Side-chain edits in a nanobody against a putative pterin-4-alpha-carbinolamine dehydratase

The target is a putative bacterial pterin-4-alpha-carbinolamine dehydratase: MPPNRLTDEELETLSTRLPEWTSDGTTLSREFRFADFAAAFGFMSEVAEIAESLDHHPDWSNSWNRVAVSLTTHSAGGLTLLDLALAEAMDELAGRVPGGPTPDA

The starting nanobody, numbered sequentially along its chain, is: EVQLLESGGGEVQPGGSLRLSCAASGFLFRFLKMSWYRQAPGKQREWVSVINFQGDTDYAESVKGRFTISRDNAKNTLYLQMSSLRAEDTAVYYCAKRGLRGGGGIDLYWGQGTLVTVKP

Modelled complex:
């Protein structure tokens, strides 16, 4: 029932798969910056739909055009495939939102 | 825009098989749970099956063992393989995704449906 933590092999792939994210092995973090609040909120709205579908939700905050994200699976005590899926979905959605982030966000 | 287009319905004899397809666009298909629902004449829509992003599936008891849901993420297509069809399976079948409604809550997005008729 709780998802399994990523294996050491899977953890080693994070820098390649998620180059814009920072990981300490138990969390994934990224800050997204958008052109304005409308773009940031639109991004969060798109992510919310996926989070509900995964039954897995981010720890995040929004301040104007910024969205700060921290991902972990508390029930597993670290990162799982759900965190990876949500991070990948966020990266894809950020690229689709009008006024989306610059690559160095 | 979210678009869901079901196809593959038709008439079939009892015990026969059909494969339904649903072409999806306007959203990140591969990350979302996708479902089939059906509505028989004079009845409410009822849930038939669901598949999540990892390929885990679940089924209504009435179709378990006879229907198989699957997805092809490269083609953004959801499938329902139906076998051992019975008269009570006659219904319009709908592909569905969940979305968030403005103001809170969950909406279901539906296709136009495809009619399956199992001959008496």
């Amino acid at each position: 029932m709780p998802p399994n933590r990523l294996t050491d092999e899977e953890l080693e792939t994070l820098s390649t798969r998620l180059p814009e994210w920072t990981s300490d092995g138990t969390t994934l973090s990224r800050e997204f910056r958008f052109a304005d609040f409308a773009a940031a909120f639109g991004f969060m709205s798109e992510v919310a739909e996926i989070a509900e579908s995964l039954d897995h939700h981010p720890d995040w905050s929004n301040s104007w055009n910024r969205v700060a994200v921290s991902l972990t699976t508390h029930s597993a005590g670290g990162l799982t495939l759900l965190d990876l899926a949500l991070a990948e979905a966020m990266d894809e959605l950020a690229g689709r939102v009008p006024g989306g982030p610059t690559p160095d966000a | 825009e979210v678009q869901l287009l079901e196809s593959g319905g038709g008439e079939v004899q009892p015990g026969g098989s059909l494969r339904l397809s649903c072409a999806a666009s306007g959203f990140l298909f591969r990350f979302l749970k996708m479902s089939w629902y059906r509505q028989a004449p004079g009845k409410q829509r009822e849930w038939v099956s669901v598949i999540n992003f990892q390929g885990d599936t679940d089924y209504a008891e009435s179709v378990k063992g006879r229907f198989t849901i699957s997805r092809d993420n490269a083609k953004n297509t959801l499938y329902l393989q139906m076998s051992s069809l019975r008269a009570e399976d006659t219904a319009v079948y709908y592909c569905a995704k969940r979305g968030l409604r403005g103001g809170g809550g969950i909406d279901l997005y539906w296709g136009q449906g495809t009619l399956v008729t199992v001959k008496p």

All structures and outcomes here come from computation, and none is measured.

Introducing Q54L is predicted to leave binding essentially intact. In the binder's CDR2, glutamine and leucine alike only graze the target's L81, so the more hydrophobic side chain appears to find little to cover. The binder's L32 also loses contact with target E49. The starting design remains the current lead.

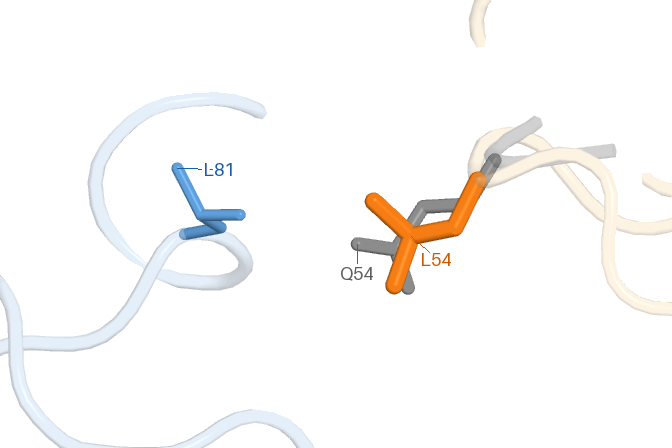
Q54L is shown near target L81, with the old side chain gray, the new one orange and the target residue blue. Each close-up shows one of several predicted models, with close polar atoms joined by dashes; only those that persist from model to model count as bonds in the text.

In this binder, F31V reduces predicted binding and is not kept. The CDR1 phenylalanine lies against the target's helical residues I50, A85, E88 and A89, whereas valine reaches only I50 and A89. Neighboring binder contacts shift as well. Small alanines can leave room for a broad ring, and valine is probably too short to fill it.

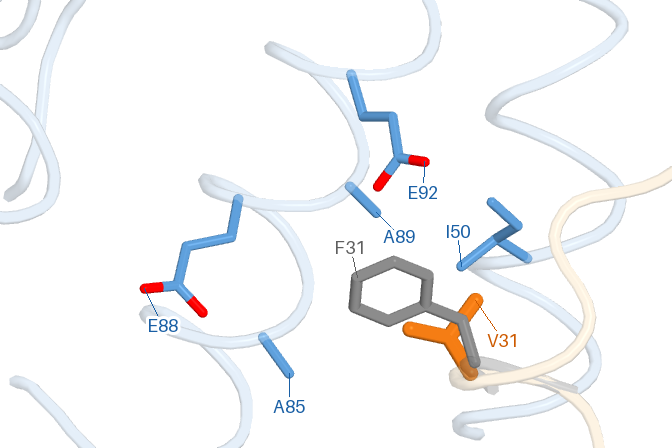
F31V is shown with target I50, A85, E88, A89 and E92.

The L32Y substitution enhances predicted affinity for the target. Leucine at this CDR1 position rests against target E49 and I50. Tyrosine keeps both contacts, extends to target S53 and forms a hydrogen bond with E49. A ring with a polar tip seems well matched to this partly hydrophobic, partly polar stretch of helix. The variant becomes the current lead.

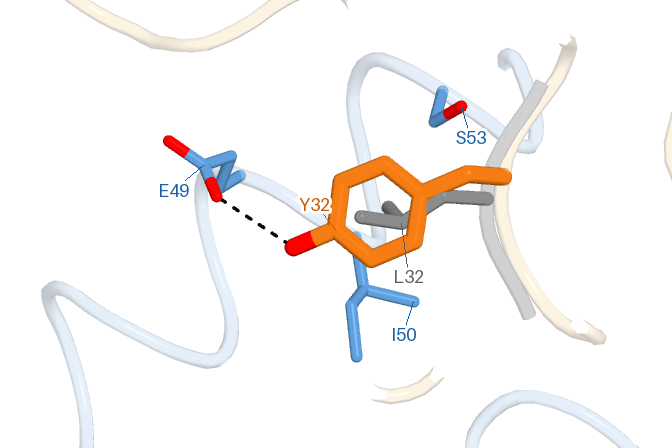
L32Y is shown with target E49, I50 and S53.

Computationally, the binder carrying R30V binds comparably to the current lead. The CDR1 arginine forms a salt bridge with target E92, while valine makes no lasting contact. That bridge may be worth little on its own, as is common where water competes for the charges. R30 stays.

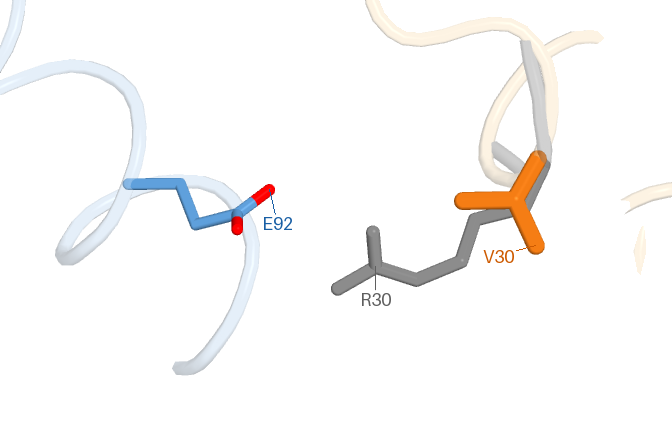
R30V is shown with target E92.

Introducing L100G is expected to lower binding. Glycine preserves the backbone hydrogen bond from CDR3 to target E49 but gives up leucine's packing against A48, E49 and E52. The binder's K33 also stops packing against target S53. The leucine side chain thus appears to contribute in its own right, and it is retained.

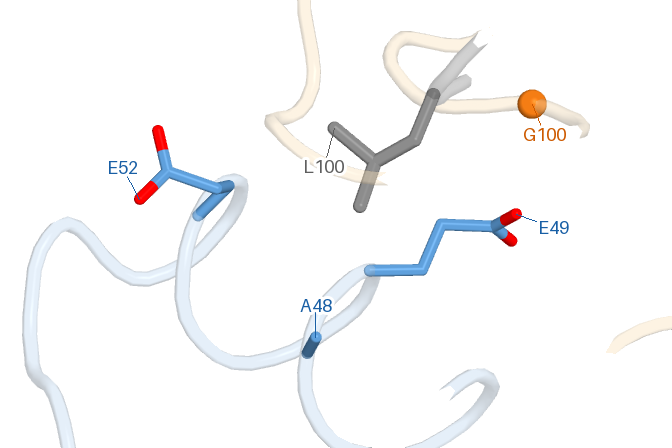
L100G is shown with target A48, E49 and E52.

In the binder that now carries Y32, Q54L boosts predicted binding. Glutamine here only brushes target L82, whereas leucine settles against both L82 and P3, plausibly burying nonpolar surface. The same edit is neutral in the starting design, so its value seems to depend on how the rest of the binder sits. L54 joins Y32 in the current lead.

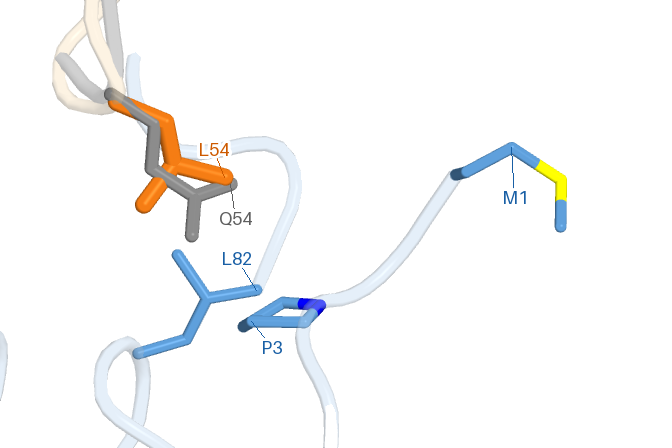
Q54L is shown with target M1, P3 and L82.

The F53T substitution reduces computed affinity. The CDR2 phenylalanine touches the target's L54 and A85, and threonine keeps only the first of these. The binder's F31 also loses A85, although its L28 gains target E92. The two phenylalanines may support each other over this hydrophobic patch, and F53 is kept.

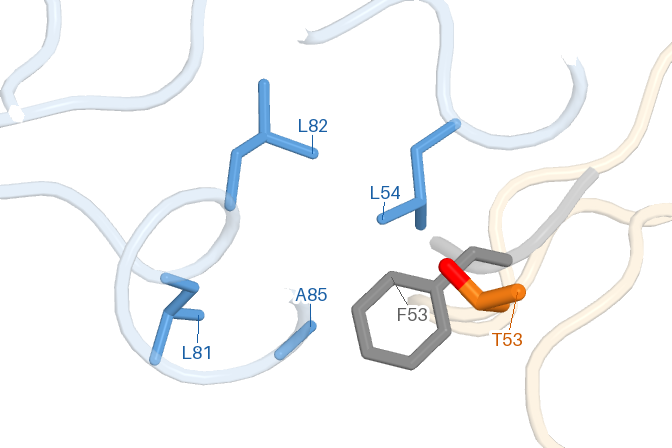
F53T is shown with target L54, L81, L82 and A85.

The binder carrying Y32I is modelled to bind less favorably than the current lead. Isoleucine touches only target I50, forfeiting the hydrogen bond to E49 and the packing against E49 and S53. The backbone hydrogen bond from the binder's L100 to E49 disappears too. Isoleucine presumably lacks the reach and polarity this site favors, and the edit is dropped.

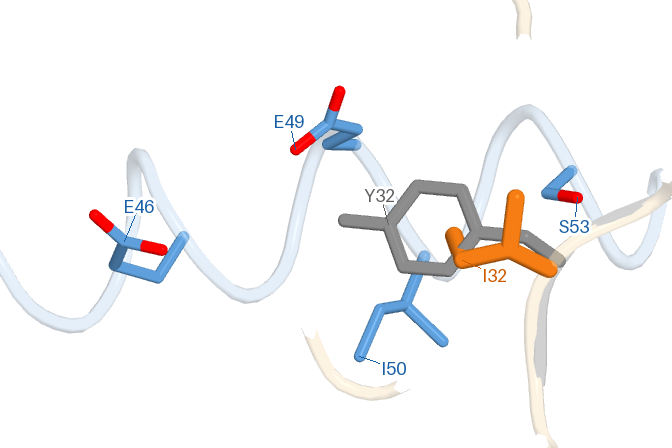
Y32I is shown with target E46, E49, I50 and S53.

Introducing K33Y is predicted to lower binding sharply. Either residue at this CDR1 position lies against target S53 and makes a backbone hydrogen bond to it, but only lysine forms a salt bridge with target D55. Tyrosine adds contact with target L54, while the binder's R30 and F53 gain target E88 and L82, respectively. These gains do not compensate, perhaps partly because the positive charge is lost. K33 stays.

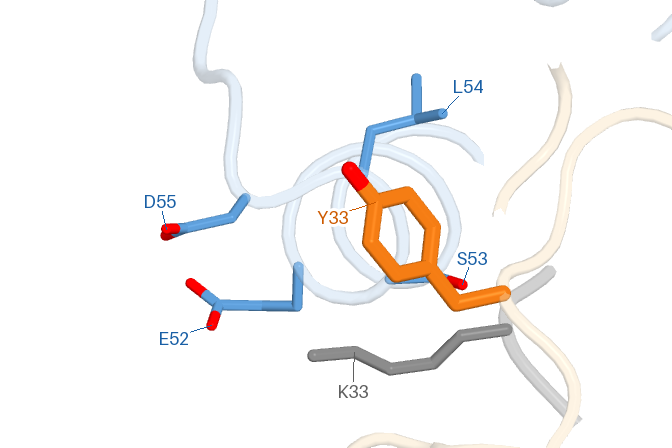
K33Y is shown with target E52, S53, L54 and D55.

In this binder, R98E boosts computed binding. Both side chains at this CDR3 position make only glancing contact with target E49, and the binder's L28 and K33 lose packing against target R96 and S53, respectively. The contacts do not explain the gain. E98 is carried forward with Y32 and L54.

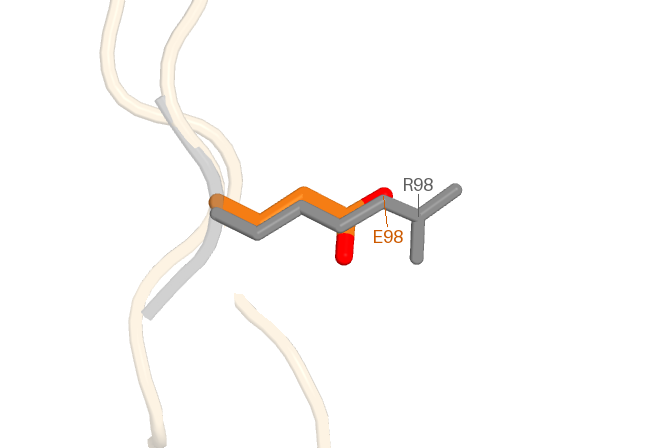
R98E is shown with no target residue close enough to draw.

The R30S substitution reduces predicted affinity and is set aside. In the current lead, arginine bridges to both E88 and E92 of the target, while serine holds no steady contact. The binder's L54 also comes away from target L82. The added bridge to E88 may explain why arginine matters more here than in the R30V step, although the replacement differs too.

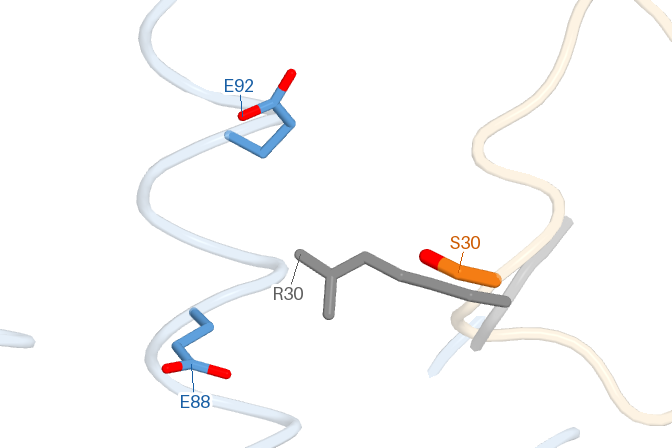
R30S is shown with target E88 and E92.

Computationally, the binder carrying K33Y alongside E98 binds less well than the current lead. The backbone hydrogen bond to target S53 persists and tyrosine adds packing there, but the binder's L54 loses target L82. Lysine has no bridge to target D55 in this lead, so that bridge cannot account for both K33Y results. The bulky ring may instead disturb how the neighboring loops sit. Lysine is again retained.

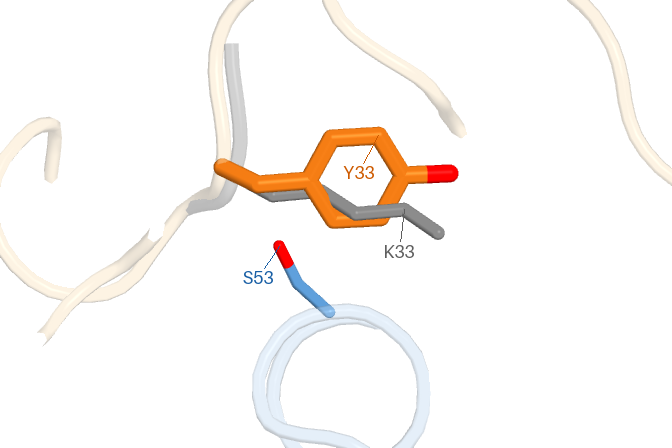
K33Y is shown with target S53.

Introducing L100H is expected to weaken binding. Histidine keeps the packing and backbone hydrogen bond at target E49 but misses A48 and E52. Together with the glycine result, this suggests that the site favors a nonpolar side chain shaped to lie across the helix. The current lead keeps L100.

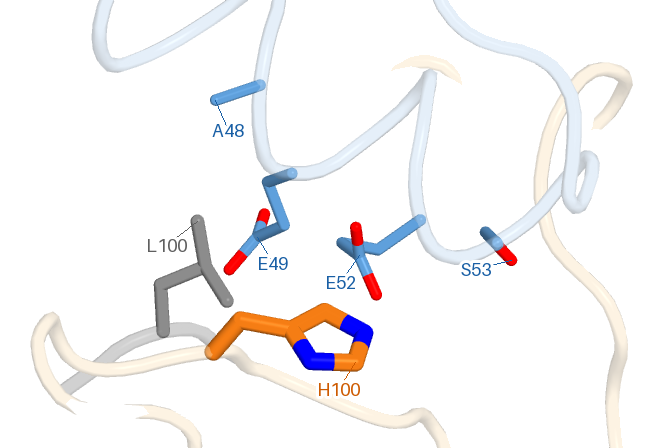
L100H is shown with target A48, E49, E52 and S53.

In this binder, F31N reduces modelled binding and is not adopted. Asparagine holds on to target I50 but loses A85, E88 and A89. The binder's L28 picks up A89, while its R30 loses the bridge to target E92. Like valine, the smaller side chain apparently cannot cover the surface that the ring spans.

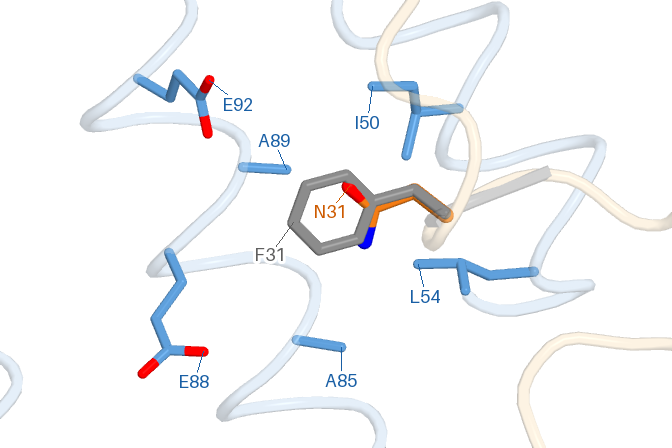
F31N is shown with target I50, L54, A85, E88, A89 and E92.

The Y32I substitution, now made with E98 present, again reduces predicted affinity. Isoleucine retains only target I50. This time no contact is lost elsewhere, which points to tyrosine's own interactions with target E49 and S53 as the likely difference. Y32 stays.

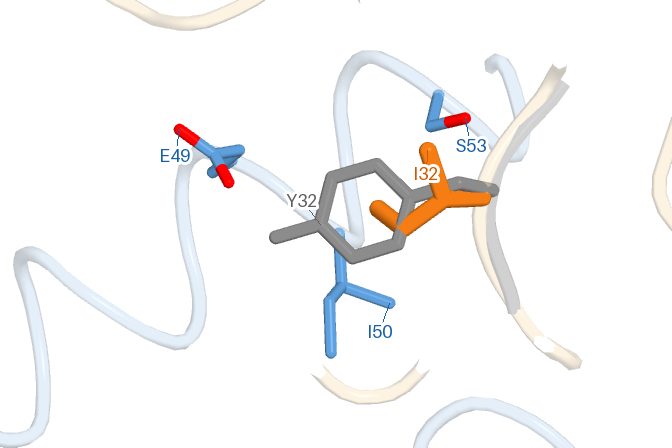
Y32I is shown with target E49, I50 and S53.

The binder carrying Y32L is computed to bind far less favorably than the current lead, which stands. Restoring the starting leucine keeps packing against target E49 and I50 but removes the hydrogen bond and the S53 contact. The binder's L54 also loses target L82, and its L100 loses the backbone hydrogen bond to E49. Tyrosine may therefore help seat the other loops, which would fit Q54L helping only once Y32 is present.

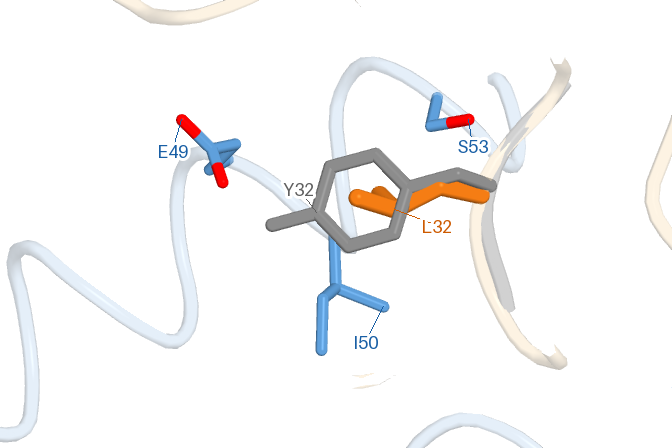
Y32L is shown with target E49, I50 and S53.

Introducing F31S is predicted to lower binding greatly. Serine touches only target I50, and although the binder's L28 gains target A89, its L54 loses target L82. As the smallest replacement tried here, serine probably leaves the most space unfilled. F31 is kept.

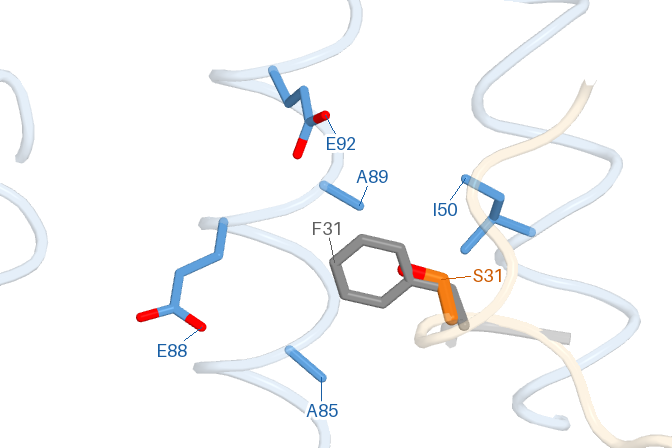
F31S is shown with target I50, A85, E88, A89 and E92.

The best design of the series carries L32Y, Q54L and R98E, has a confidently modelled interface, and is predicted to bind far better than the start: EVQLLESGGGEVQPGGSLRLSCAASGFLFRFYKMSWYRQAPGKQREWVSVINFLGDTDYAESVKGRFTISRDNAKNTLYLQMSSLRAEDTAVYYCAKEGLRGGGGIDLYWGQGTLVTVKP

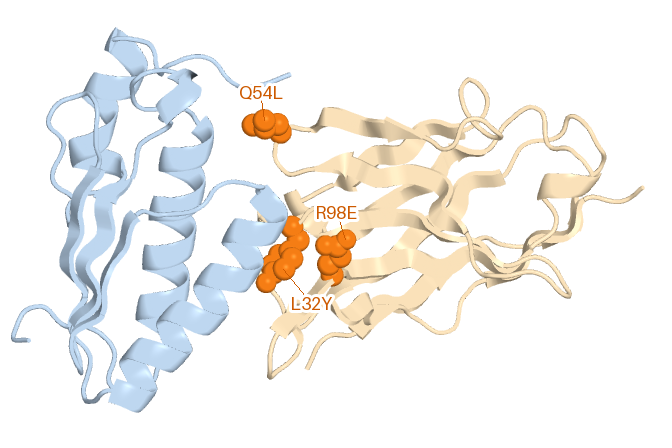
The whole final complex is shown with the target pale blue, the binder pale orange and the side chains that differ from the start as orange spheres.

Against this target, the predictions favor a binder that covers a largely helical, hydrophobic patch and offers polar partners to the nearby glutamates. Aromatic residues are central: F31 over target I50, A85, E88 and A89, F53 against target L54 and A85, and Y32 hydrogen-bonded to target E49. Leucine suits binder position 100 and, with Y32 present, position 54. Lysine is preferred to tyrosine at 33, and arginine is preferred to serine at 30, where it reaches both target E88 and E92. Glutamate outranks arginine at 98 for reasons the contacts do not reveal. The binder's L28 adds packing and its K97 pairs with target E49, though neither is varied. The predictions disfavor smaller side chains at 31 and 53, aliphatic ones at 32, and glycine or histidine at 100.